The target is a DUF488 family protein from Hyphomicrobiales.

Target sequence: MIVSLGRDLTAALLAPDDFKALSLRLDASWPAGLSDEDIRSGLSEWGSLEDLSHVWVPVQQLRRLGPQDANWLSRFDAMIERAAQYGWTRKQAAEVRMHIDPFSRK

Starting minibinder sequence: IERVFREADRAIYRIAELAGDYDDPEVKELAERAARANRTVMRLRDKRRAGELTEADIRLLRRVLREAQRLLRRVERAIRRIESQ

Predicted starting complex, target first:
Amino acid sequence: MIVSLGRDLTAALLAPDDFKALSLRLDASWPAGLSDEDIRSGLSEWGSLEDLSHVWVPVQQLRRLGPQDANWLSRFDAMIERAAQYGWTRKQAAEVRMHIDPFSRK
Amino acid sequence: IERVFREADRAIYRIAELAGDYDDPEVKELAERAARANRTVMRLRDKRRAGELTEADIRLLRRVLREAQRLLRRVERAIRRIESQ
């Protein structure tokens, strides 16, 4: 699944039934040519930036974006458990590591 | 050194993505080995963030990268075998 994030930190899930990958996409509202510092500052309230390719995000913050039916929630939790097996969680699985897509459009 | 971390991440992410579609014992074993390798990568990232990365750690990271690349090739080969059945 892909989290599409606007400059105002409005988030939406794209491909919510794809549990094989978890990535962040900065949508078209972000200006082109932003410096590393500007990206870090703009994301600071949404997650903890590890570097320009990875961000640590509260699991519950992501969970709330999806369908709230039991089947989807169970599959989402299983995805987080798989991420934990790889070491892509921290703080007792309260946060998960997301890959940040390059700024290339499409 | 940053390039080595990125290459390891890339290989292991690809293994996890490919293995997610297969209920094959060999693919599952390879994915488990990749998961162990990645936990080492993540531990080394924590050491780097703390300013504690040693020369021995860098040598370990390079070995882990080579292992991850070998595991990826084995996963790809196993998948080709499965899809040819």

All structures and outcomes described here are computed predictions, and none has been measured in the laboratory.

## Candidate 1: Ile12Trp

The starting design is the first baseline. In its first helix, Ile12 rests against the target's Tyr86 and Trp88. Replacing it with tryptophan gives a large loss in predicted affinity. No reliable binding arrangement emerges, perhaps because the bulky indole cannot fit against these aromatic rings.

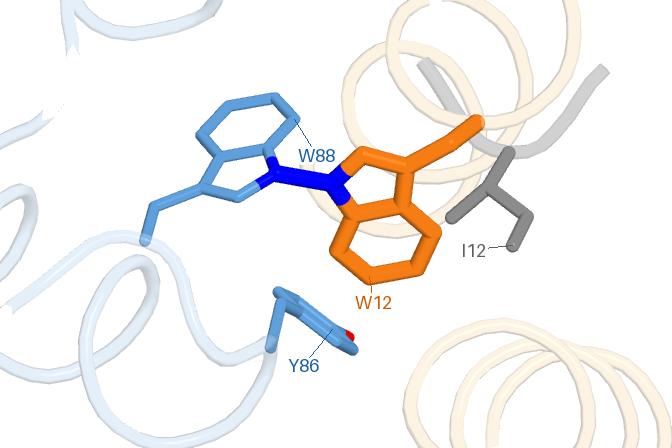
Ile12Trp beside target Tyr86 and Trp88, with the old side chain gray, the new one orange and target residues blue. These views use one predicted model apiece and draw its polar contacts as dashes; the discussion ignores those that don't recur across predictions.

## Candidate 2: Asp9Thr

Binder Asp9, in helix 1, forms a salt bridge with the target's Arg97. Against the baseline, the Asp9Thr variant is probably a much weaker binder. It cannot be placed on the target with confidence, suggesting that a neutral hydroxyl is a poor substitute for the carboxylate.

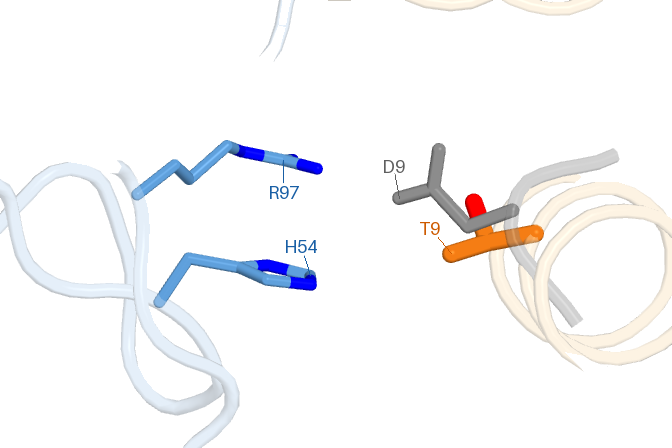
Asp9Thr with target His54 and Arg97.

## Candidate 3: Met42Arg

Met42, in the binder's second helix, lies against target Trp56, Gly87 and Arg97. After Met42Arg, modelled binding moves sharply downward. The complex becomes uncertain, plausibly because a positive charge now enters a partly nonpolar site beside Arg97.

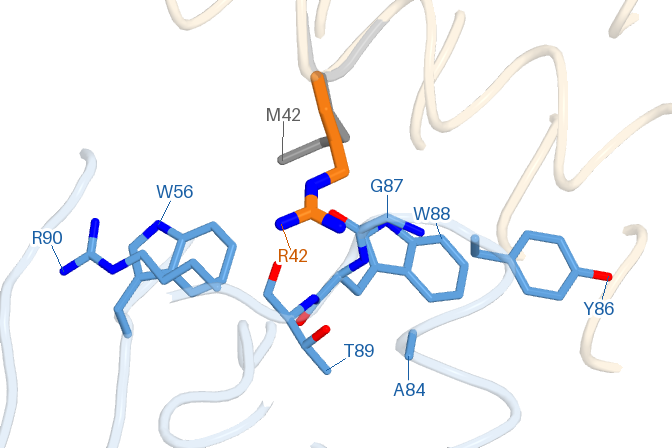
Met42Arg laid onto the earlier design's pose, near target Trp56, Gly87 and Trp88.

## Candidate 4: Ala16Val

The methyl group of binder Ala16, in helix 1, meets target Tyr86 and Trp88. Ala16Val brings a large predicted loss of affinity. The model finds no convincing complex. Valine branches close to the backbone, which may crowd the rings and also suits a helix less well.

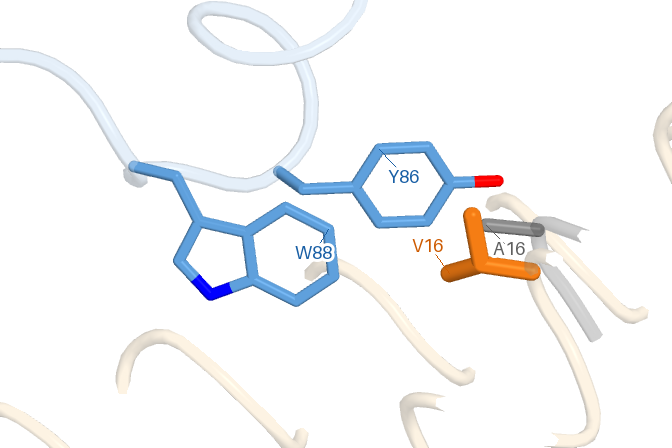
Ala16Val with target Tyr86 and Trp88.

## Candidate 5: Asn38Val

Binder Asn38, in helix 2, touches target Tyr86 and Trp88 and hydrogen-bonds to the Tyr86 backbone. The Asn38Val variant is expected to bind far more weakly than the baseline. Its position on the target is unresolved. Valine's side chain cannot hydrogen-bond, and its branched shape may fit badly.

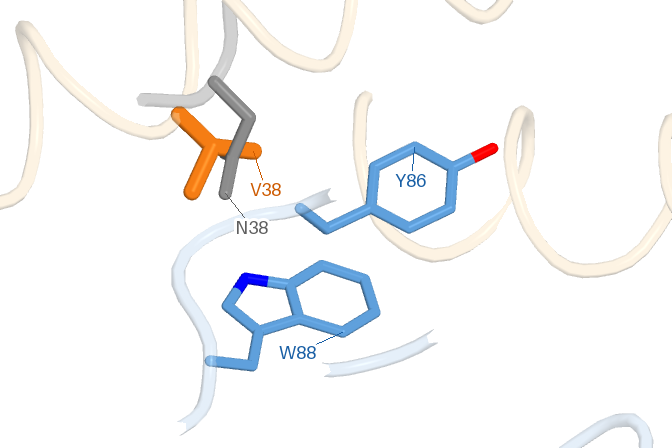
Asn38Val with target Tyr86 and Trp88.

## Candidate 6: Asn38Ala

Asn38Ala trims the same binder residue to a methyl group, again removing its hydrogen bond to target Tyr86. Per the model, binding moves sharply upward, and this candidate becomes the baseline. Ala38 keeps only the packing against Tyr86. The bond is evidently dispensable, so valine's problem is more likely its shape in a tight space.

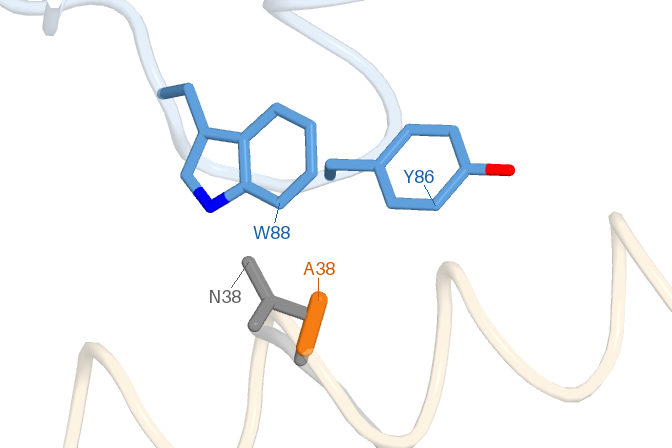
Asn38Ala with target Tyr86 and Trp88.

## Candidate 7: Ala34Leu

Binder Ala34, one turn earlier in helix 2, only grazes target Tyr86. Ala34Leu produces a large loss in computed affinity. Leucine does pack against Tyr86, so the contacts alone do not explain the result. Its bulk may hinder close seating of the helix.

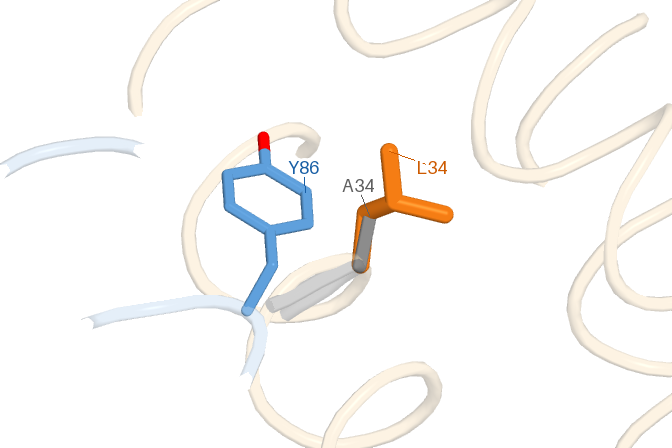
Ala34Leu with target Tyr86.

## Candidate 8: Met42Gln

In the current baseline, binder Met42 contacts target Trp56, Gly87, Trp88 and Arg97. The Met42Gln variant is predicted to be much the weaker binder. Glutamine hydrogen-bonds to Arg97 but gives up the packing, and binder Ala35 loses contact with target Gln85. Together with the arginine result, this suggests that the site needs a nonpolar side chain.

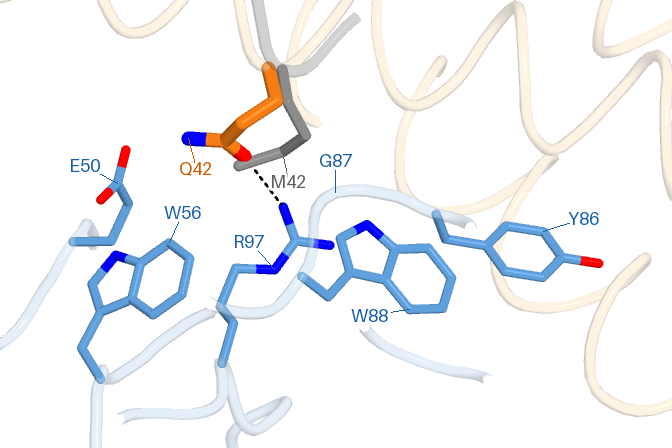
Met42Gln with target Trp56, Gly87, Trp88 and Arg97.

## Candidate 9: Ala16Met

Ala16Met puts a long, flexible side chain where the binder's alanine meets target Tyr86 and Trp88. Modelled binding moves downward. Methionine retains those neighbors and reaches target Ala21, as does binder Tyr13. However, Tyr13 loses its contact with target His54 and its hydrogen bond to Arg97, and binder Ala35 leaves target Gln85. These losses may outweigh the gains.

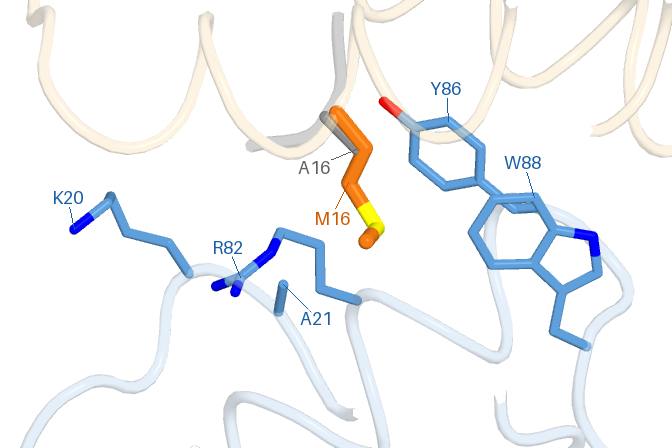
Ala16Met with target Ala21, Tyr86 and Trp88.

## Candidate 10: Glu2Arg

Binder Glu2, at the start of helix 1, sits near the like-charged target Asp51. Reversing its charge with Glu2Arg leaves predicted affinity about level, and the baseline stays. Arg2 finds no lasting partner, although binder Arg45 gains packing against target Glu50. The original repulsion probably costs little.

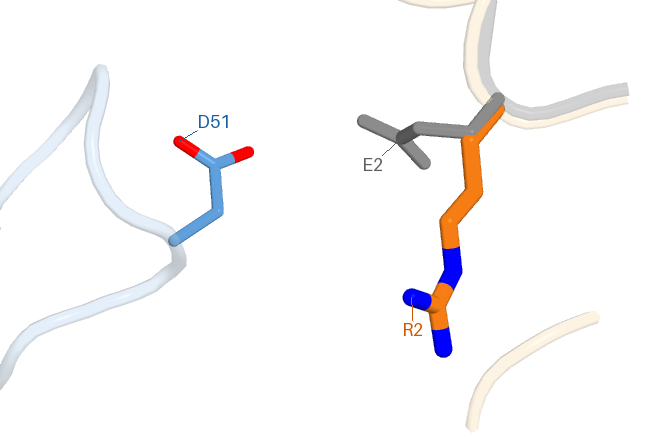
Glu2Arg with target Asp51.

## Candidate 11: Ala35Gln

Binder Ala35, in helix 2, lies against target Gln85 and Tyr86. The Ala35Gln variant is expected to bind about as well as the baseline and is not carried forward. Glutamine touches the same residues, so its extra length seems tolerated but unused.

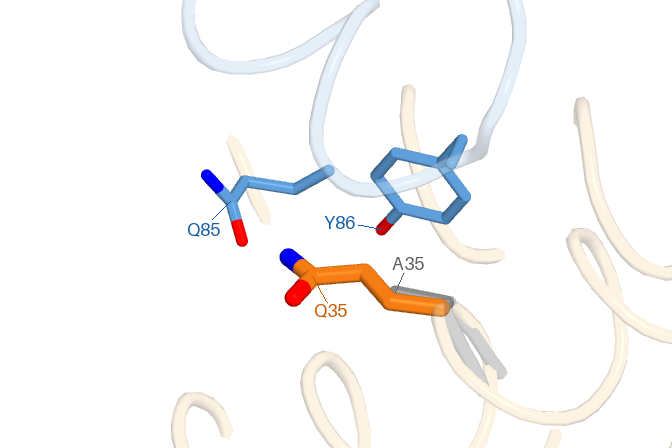
Ala35Gln with target Gln85 and Tyr86.

## Candidate 12: Ala16Phe

Ala16Phe adds an aromatic ring to the binder methyl group facing target Tyr86 and Trp88. Computed binding moves upward, making this the new baseline. Phe16 keeps those contacts, reaches target Lys20, Leu22, Arg82 and Ala83, and makes a backbone hydrogen bond with Arg82. Binder Tyr13 also gains a bond to the target's Arg97 backbone. A flat, rigid ring apparently fits this surface better than branched valine or flexible methionine.

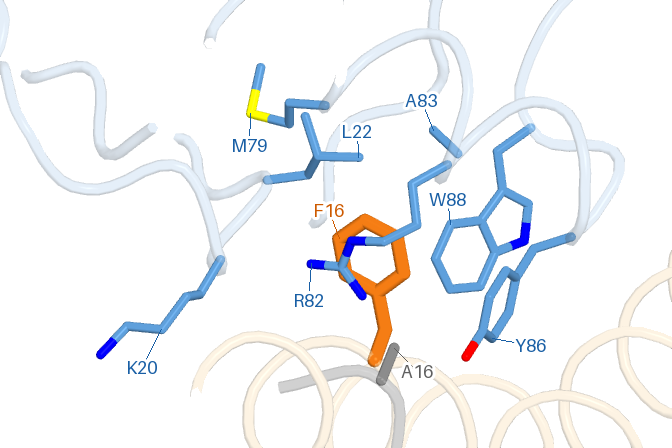
Ala16Phe with target Lys20, Leu22, Arg82, Ala83, Tyr86 and Trp88.

## Candidate 13: Phe16Arg

Phe16Arg exchanges that binder ring, with its contacts from target Lys20 across to Trp88, for a charged chain. The result is a large loss in predicted affinity. Arg16 retains packing only against Tyr86 and lies near the target's positive Arg82. Lost packing and repulsion probably outweigh the new contacts made by binder Tyr13, Arg39 and Met42.

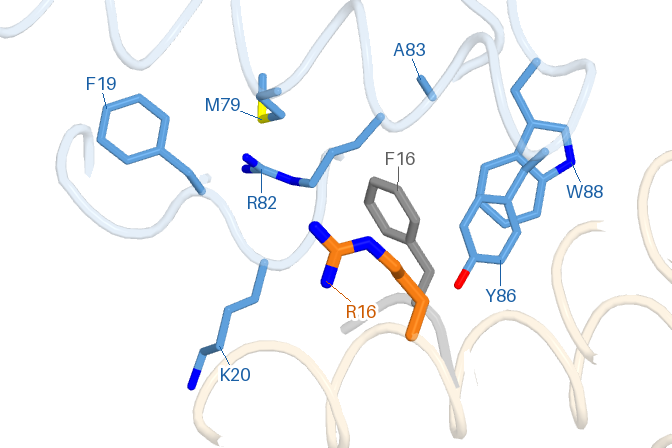
Phe16Arg with target Lys20, Arg82, Tyr86 and Trp88.

## Candidate 14: Ala38Ser

Ala38Ser adds a hydroxyl to the binder alanine resting on target Tyr86. This variant is predicted to be the stronger binder and becomes the baseline. Serine preserves the packing and hydrogen-bonds to the Tyr86 backbone and to target Trp88. It seems to supply polar bonding without the bulk of asparagine. Elsewhere, binder Met42 gains contact with target Gly87, while binder Tyr13 trades target His54 and Arg97 for Leu22.

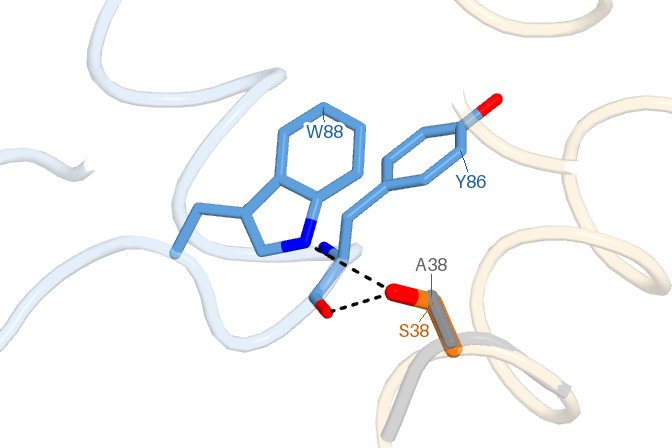
Ala38Ser with target Tyr86 and Trp88.

## Candidate 15: Arg80Glu

Arg80, in the binder's third helix, has no persistent contact with the target. After Arg80Glu, modelled binding moves neither clearly up nor down, and the baseline is retained. Glutamate also finds no partner, presumably because the position is too remote for its charge to matter.

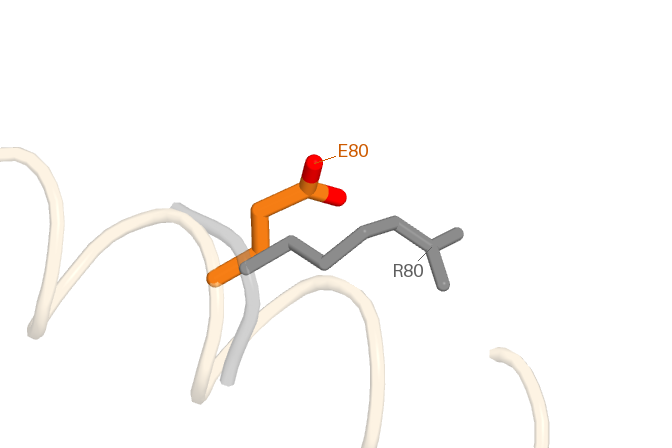
Arg80Glu, with no target residue near enough to draw.

## Candidate 16: Phe16Ala

Binder Phe16 now lies against target Arg82, Ala83, Tyr86 and Trp88. Restoring alanine with Phe16Ala causes a loss in predicted affinity. Ala16 reaches only Tyr86 and Trp88. Binder Tyr13 returns from target Leu22 to His54 and Arg97, and binder Ala31 gains a backbone hydrogen bond with Tyr86. The ring's wider reach thus appears to remain useful alongside the binder's Ser38.

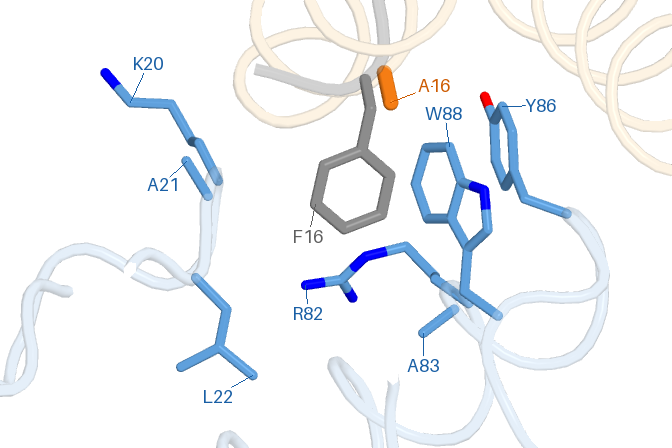
Phe16Ala with target Arg82, Ala83, Tyr86 and Trp88.

## Candidate 17: Ala31Trp

Binder Ala31, in helix 2, makes only glancing contact with target Tyr86. The Ala31Trp variant is expected to bind more weakly than the baseline. Tryptophan packs against target Arg82, Gln85 and Tyr86 and makes a backbone hydrogen bond with Tyr86. Yet binder Phe16 loses its bond to Arg82, and binder Ala35 its contact with Gln85, so the indole may displace more useful interactions.

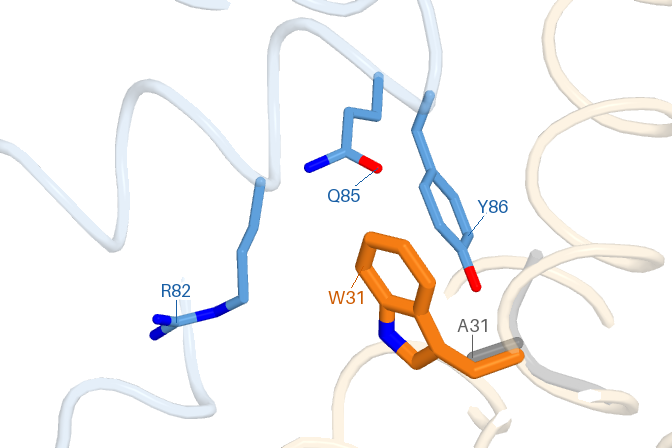
Ala31Trp with target Arg82, Gln85 and Tyr86.

## What the target wants from a binder

The best design is candidate 14, which carries Ala16Phe and Asn38Ser and is predicted to bind far better than the starting design.

Final sequence: IERVFREADRAIYRIFELAGDYDDPEVKELAERAARASRTVMRLRDKRRAGELTEADIRLLRRVLREAQRLLRRVERAIRRIESQ

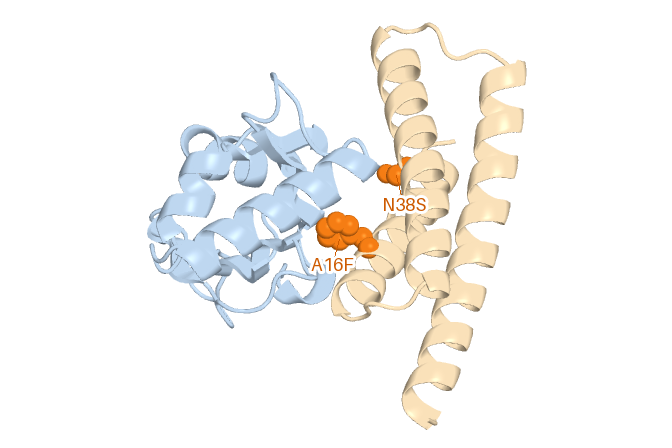
The final complex, with the target pale blue, the binder pale orange and side chains that differ from the start as orange spheres.

The predictions favor a binder whose first two helices fit closely around the target's Tyr86 and Trp88. On the binder, this means a moderately sized hydrophobic residue such as Ile12, an aromatic ring at position 16, and a small residue at 38, preferably serine with its hydrogen bonds. Nearby, target Arg97 is best met by the binder's acidic Asp9 and nonpolar Met42. Binder Tyr13 and Arg39 add packing and hydrogen bonds, and Asp21 and Arg45 add salt bridges, although no replacement tests their importance.

The predictions disfavor valine at binder positions 16 and 38, arginine at 16 and 42, glutamine at 42, loss of the charge at 9, and extra bulk at 12, 31 and 34. The replacements tried at 2, 35 and 80 make little difference. Added contact alone is a poor guide: a side chain appears to help when its shape and charge suit both the site and the interactions around it.